# Edits to a minibinder against the thioesterase PaaI

Target, hydroxyphenylacetyl-CoA thioesterase PaaI from an Alphaproteobacteria bacterium: MTIEDARNNFAQKVIQSLHAKDETARSLGISIDAAGMGWCKINMVVRDDMVNGHSVAHGGFIFTLADTAMAYASNGENNQTLAQHCQITFISPGKQGETLVAAAREVSRTNRNGLFDVEVRGKNERLIAAFRGATRTIKGQTDPDLGEAPKTI

Starting binder, 70 residues: MVELSEAQIEEIVDFLLRNPGAAYEINVGGLQIVDMFQPLSEYDDDPPDDEETREFLRQNLRSYVEYLNQ

In silico complex, binder last:
């Protein structure tokens, strides 16, 4: 097993632990499709109670899905990391019954600051929203029971 | 093509610093962009309004516009 594989496996454990404690994600029906160090894919089905009178998902639910993806992707090293500055752009509507997938990936990381892109896509990979967030790593571990991530060289 | 003028960037930055945690909405090129700056829970006070913080916000906004235009 390579160091890269070990780091991805560790990140998956941290992200699973964070998700297990995430009451907002549970309430929204957010599930993890895949995860690794600095990235994840999560999904949510647009429910009847998430849409307006035109059966279009309210932007707040789209934002929460994207923000959750970033929170998971950014905490893979088990260093507590919080969103600080975010932008979202709504490209096309999410429709009732549609499964939306948020894919987060690390763009850069400098000391305690991270930058992440999240793309939210629906049926046929249609782009629903583009999101970028800046994160800040603060004191403490995301899951103290998991300890330190495997180190790169 | 999305463009934010320097004046628009300064307006957004001013708003975010005066209204921590609030969202700023702008419509540009037919797209709705929402920007939010959230103070970290470890601070007791509002985020500092200094040149370092302003440049942080400006650079994030400029970088985001570049990302949207790729």

The site centered on a target strand running from L82 to F90. The binder's second strand paired with it through backbone hydrogen bonds, while its second helix lay over target H85, Q87, T89 and R132. All complexes were modelled, so both structures and binding outcomes are predictions, not measurements. Each design edited the baseline, the best binder up to that point.

## Design 1: Q32M, I33L, D35G, F56L

With Q32M, I33L, D35G and F56L, predicted affinity decreased. No reliable pose emerged. Glycine removed the side chain that had hydrogen-bonded to target H85 and Q87, and may have loosened the strand, but the other edits also altered interface residues.

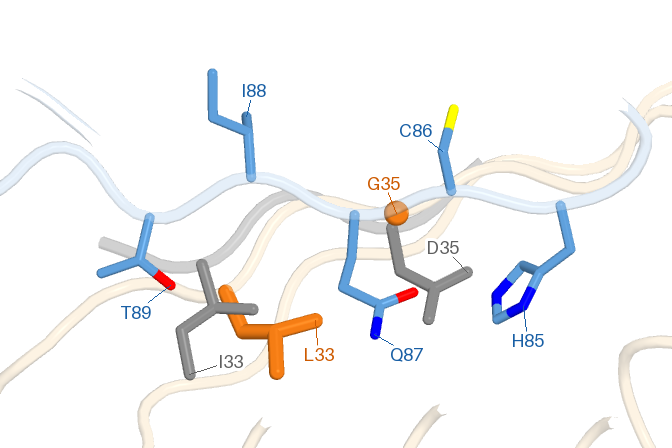
D35G and I33L beside target H85 to T89, with old side chains gray, new ones orange and target residues blue. In every panel, a dashed line is a polar contact in that particular model; a bond that most other predictions lack is treated as absent in the text.

## Design 2: S41Y, L57N

S41Y with L57N scored below the baseline. Its placement was uncertain. Loop residue S41 had made no steady contact, whereas helix residue L57 had rested against target H85, packing that a polar asparagine may provide less well.

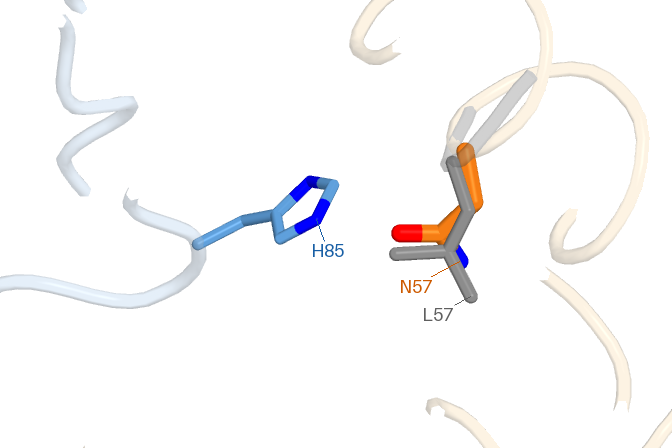
L57N near target H85, with the variant overlaid on the earlier pose.

## Design 3: N60I

N60I alone weakened the modelled interaction. The helix asparagine had hydrogen-bonded to target H85, which an isoleucine side chain cannot do. That loss could explain why the model found no convincing arrangement.

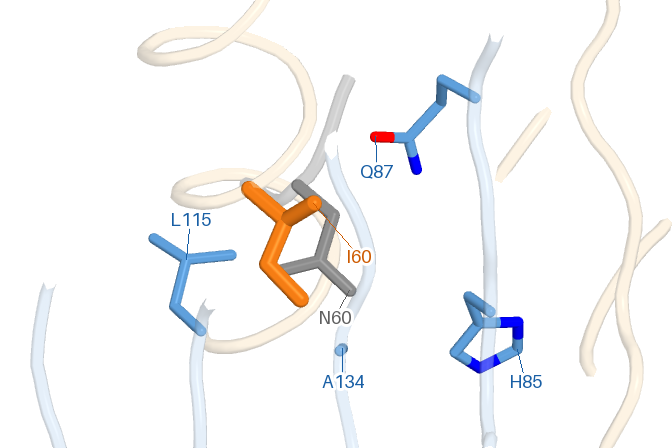
N60I with target H85, Q87, L115 and A134.

## Design 4: F37P, Q38Y

Computed binding went down with F37P and Q38Y. The pose was unresolved. Binder F37 had covered target Q84 and H85, and Q38 had paired with the Q84 backbone. Proline removed the aromatic ring and probably distorted the strand.

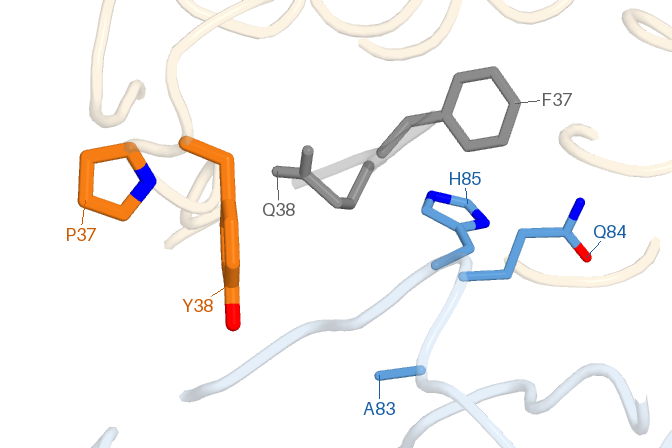
F37P and Q38Y near target A83 to H85, overlaid on the earlier pose.

## Design 5: E42W, L57T

E42W and L57T lowered predicted affinity. No dependable complex resulted. Loop residue E42 had lacked a stable partner, while the shorter threonine may have covered target H85 less well than leucine.

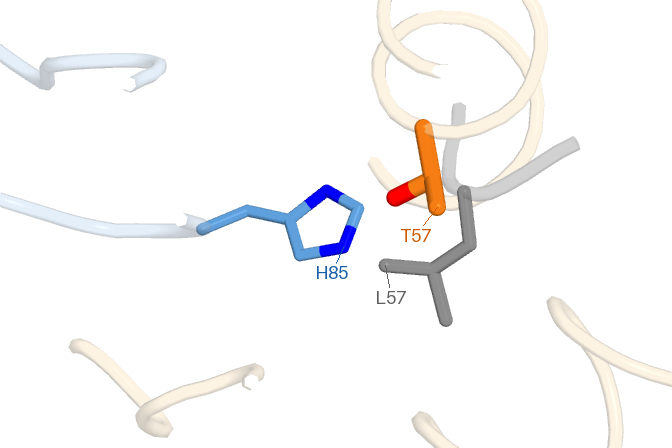
L57T beside target H85.

## Design 6: S41G, Y64V

The design with S41G and Y64V scored below the baseline. It could not be placed reliably. Binder Y64 had lain against target Q87 and R132 and hydrogen-bonded to T89 and the A130 backbone. Valine offers neither that reach nor a polar group, a likelier cause than the loop edit.

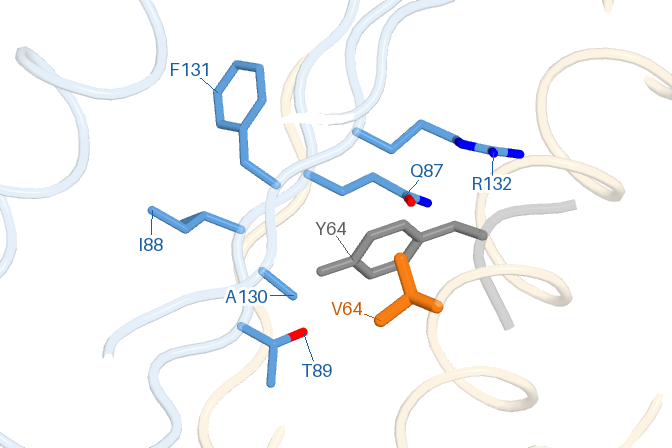
Y64V among target Q87 to T89 and A130 to R132.

## Design 7: Q32V, E42D, N60I, L68F

The modelled interaction got weaker with Q32V, E42D, N60I and L68F. Docking was again uncertain. Binder Q32 had contacted target F90, and L68 had grazed T89 and A130, but N60I, unfavorable by itself, could have accounted for the decline.

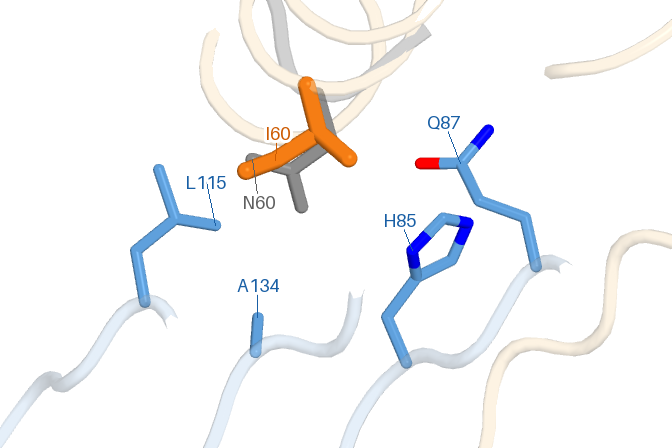
N60I near target H85, Q87, L115 and A134.

## Design 8: N60S

N60S increased predicted affinity and became the baseline. Serine gave up packing on target H85 but kept the hydrogen bond, and reached target Q87 through both side chain and backbone. A small polar residue apparently suited this polar pair.

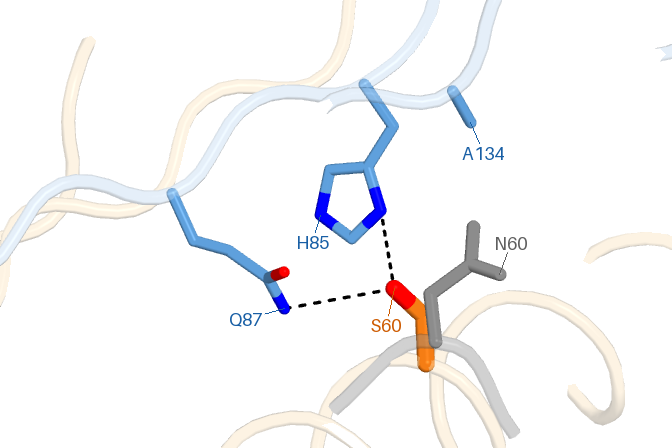
N60S with target H85, Q87 and A134.

## Design 9: Y43W, D44Q

Computed binding fell sharply with Y43W and D44Q. The pose became unreliable. Neither loop residue had held a steady target contact, so the contacts did not explain the drop.

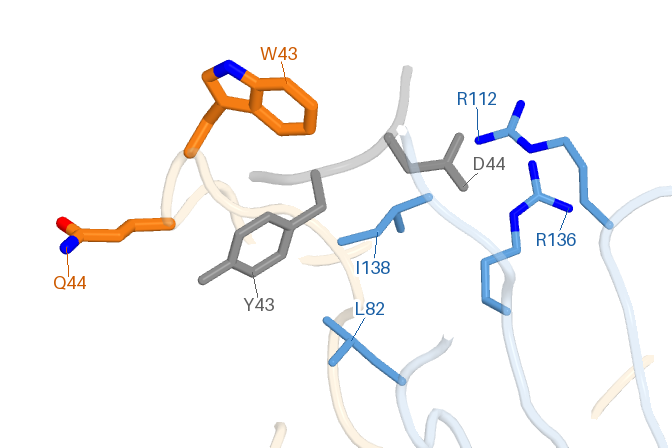
Y43W and D44Q near target L82, R112, R136 and I138, overlaid on the earlier pose.

## Design 10: L61I, Y64H

L61I with Y64H scored far below the baseline. Binder I61, like the leucine, only brushed the target. Histidine kept a hydrogen bond to target T89 and added packing on A130 and F131, but lost tyrosine's bonds to the T89 and A130 backbone. Binder D35 also stopped packing on target H85. These losses may have outweighed the gains, which included a bond from binder Y67 to target E119.

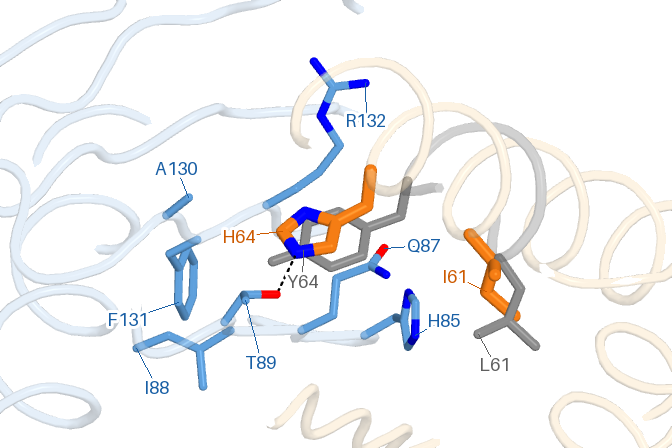
Y64H and L61I with target H85, Q87, T89, A130 and R132.

## Design 11: L31K, D35E

Predicted affinity decreased steeply with L31K and D35E. No trustworthy pose remained. Lysine put a charge where leucine had packed on target T89 and I91, and glutamate lengthened the side chain that had bonded to target H85. Their effects could not be separated.

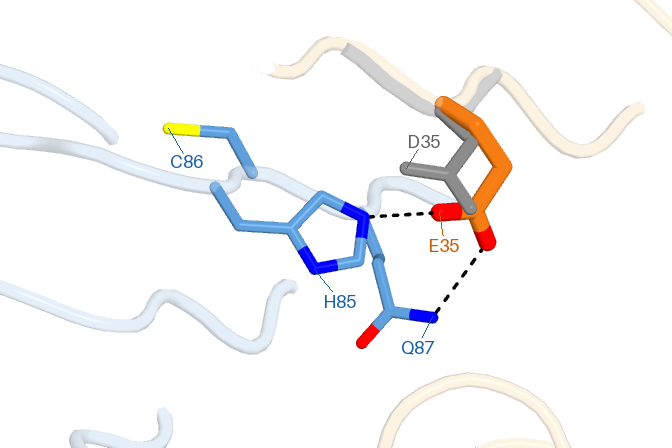
D35E beside target H85, C86 and Q87.

## Design 12: F37W, S60T

F37W and S60T made the modelled interaction much weaker. The complex was poorly defined. Both edits added bulk around target H85, where the binder's phenylalanine had packed and its serine had bonded, so crowding was plausible.

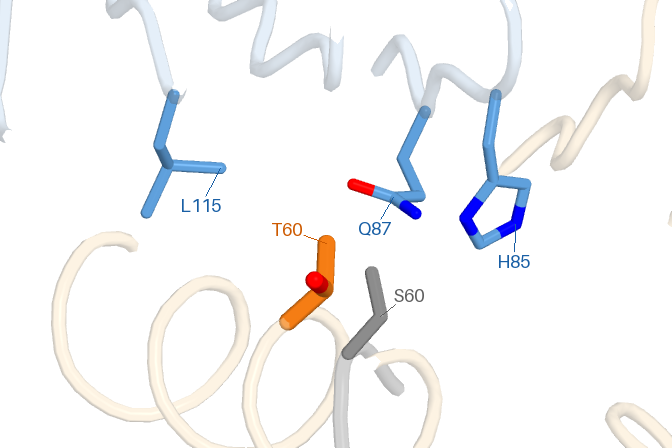
S60T with target H85, Q87 and L115.

## Design 13: F37S, Y67D

With F37S and Y67D, computed binding went far down. The binder had no clear placement. The edits removed rings that had covered target Q84 and H85, and D117, A130 and R132, respectively. Aspartate may also have been repelled by target D117 and E119.

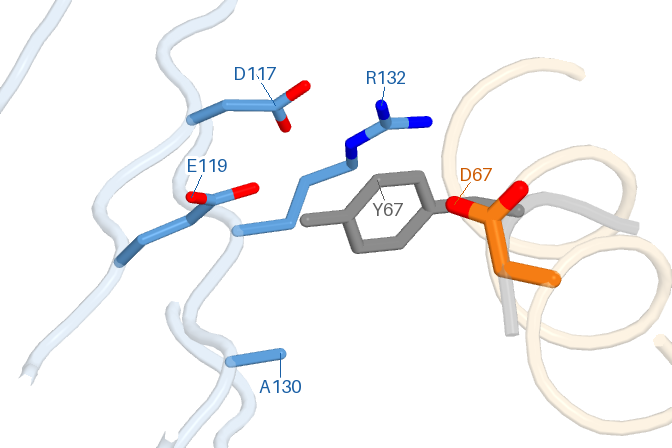
Y67D near target D117, E119, A130 and R132.

## Design 14: D35E, S60N, L61I, Y64H

Together, D35E, S60N, L61I and Y64H scored above the baseline and replaced it. Binder E35 kept the hydrogen bond to target H85. The restored N60 packed on H85 again, bonded to it, and kept a backbone bond to Q87. Binder H64 bonded to target T89, and Y67 to E119.

L61I and Y64H had fared much worse in design 10, so their effect appeared to depend on position 35, position 60 or both.

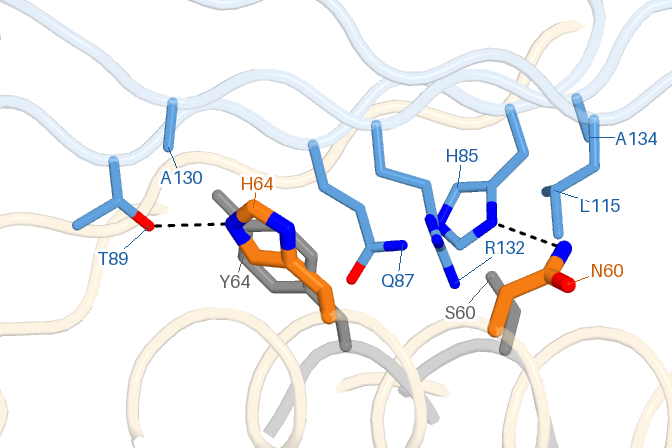
Y64H and S60N with target H85, Q87, T89, A130 and R132.

## Design 15: M36A, E42D

M36A with E42D reduced predicted affinity. Alanine preserved backbone pairing with target C86 but lost methionine's packing on target F63. In this baseline, binder E42 had formed salt bridges with target R112 and R136, which the shorter aspartate did not sustain. Either loss could have mattered.

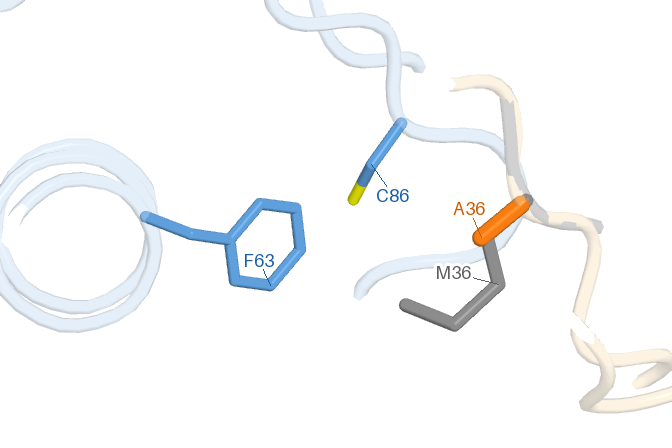
M36A beside target F63 and C86.

## Design 16: L17V, Y67R

The modelled interaction got stronger with L17V and Y67R, and both were carried forward. Position 17, in the first helix, made no steady target contact before or after. Where tyrosine had bonded to target E119, arginine formed salt bridges with D117 and E119 and bonded to the backbone of V118 and F131. Charge complementarity probably drove the gain, despite the nearby positive target R132 and lost packing on target F63 and A130.

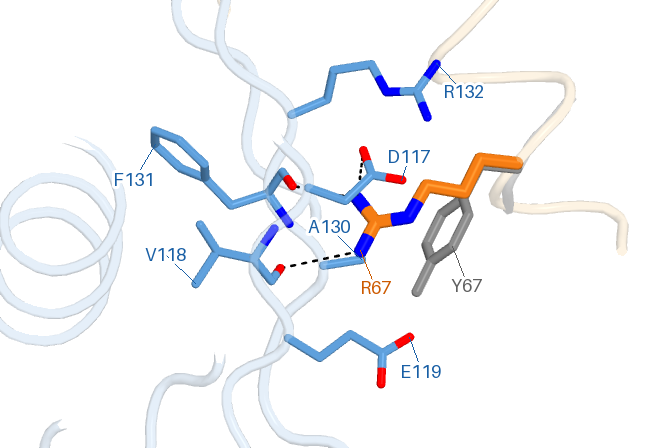
Y67R among target D117 to E119 and A130 to R132.

## Design 17: Q38E, E52A

Computed binding went up with Q38E and E52A, giving a new baseline. Binder E38 retained backbone pairing with target Q84, and position 52 remained without a stable contact. The benefit may have been indirect: binder P39 gained a backbone bond to target Q84, and binder D45 a salt bridge with target R112, although R67 lost its bond to target V118.

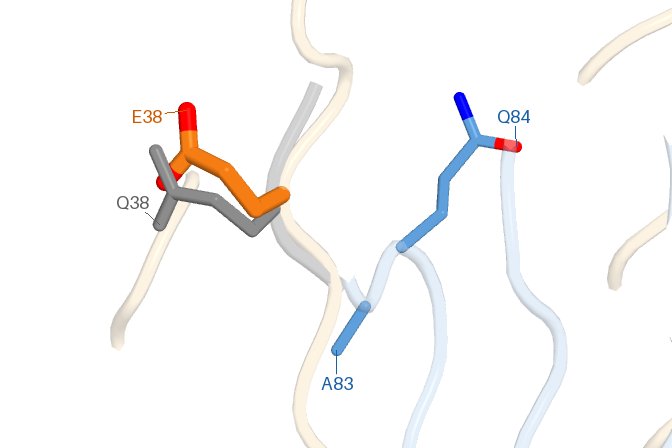
Q38E beside target A83 and Q84.

## Design 18: L31R, M36F, E38R, Y43L

L31R, M36F, E38R and Y43L together scored below the baseline. The edited strand residues kept their contacts, including those of R31 with target T89 and I91. However, binder L43 touched only target I138, whereas tyrosine had also covered L82, and P39 lost its bond to target Q84. A looser loop may have contributed.

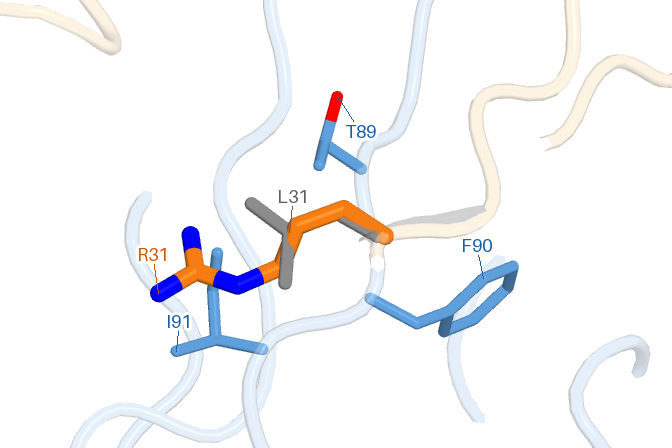
L31R near target T89, F90 and I91.

## Design 19: L68Y

L68Y caused a large decrease in predicted affinity. Tyrosine kept leucine's packing on target T89 and added a hydrogen bond to it. However, neighboring binder R67 lost its salt bridge with target E119, its bond to F131 and its packing on D117. The larger ring seemed to gain a local bond at the expense of a more valuable network.

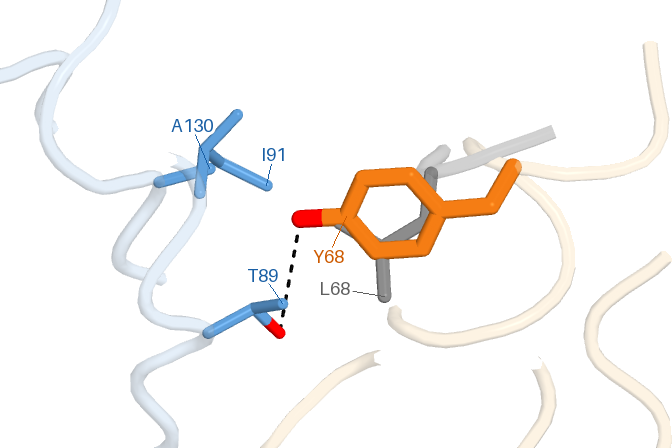
L68Y with target T89, I91 and A130.

## The final design and what the predictions favor

Design 17 was best overall, with a confidently modelled interface and predicted affinity far above the start. It carried L17V, D35E, Q38E, E52A, L61I, Y64H and Y67R, with asparagine restored at position 60.

Final binder: MVELSEAQIEEIVDFLVRNPGAAYEINVGGLQIVEMFEPLSEYDDDPPDDEATREFLRQNIRSHVERLNQ

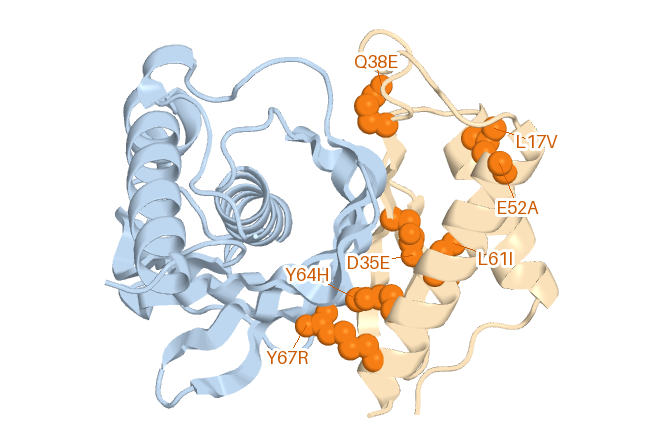
The final complex, with the target pale blue, the binder pale orange and side chains that differ from the start as orange spheres.

The predictions favored a binder strand whose positions 32, 34, 36 and 38 paired with the backbone of target F90, I88, C86 and Q84. Nonpolar binder residues supplied the packing: L31 and I33 on target T89, and F37 and L57 on target H85. Target H85 and Q87 suited an acidic residue at binder position 35 and serine or asparagine at 60. Position 64 suited a ring able to hydrogen-bond to target T89, with histidine favored only in some combinations.

Opposite charges flanked this core: binder R67 met target D117 and E119, while the acidic binder loop met target R112 and R136. In the same loop, L40 and Y43 covered target L82.

The clearest edits to avoid were isoleucine at 60 and tyrosine at 68. Replacing F37 or L57, or placing a positive charge at 31, also accompanied weaker computed binding, though only alongside other edits.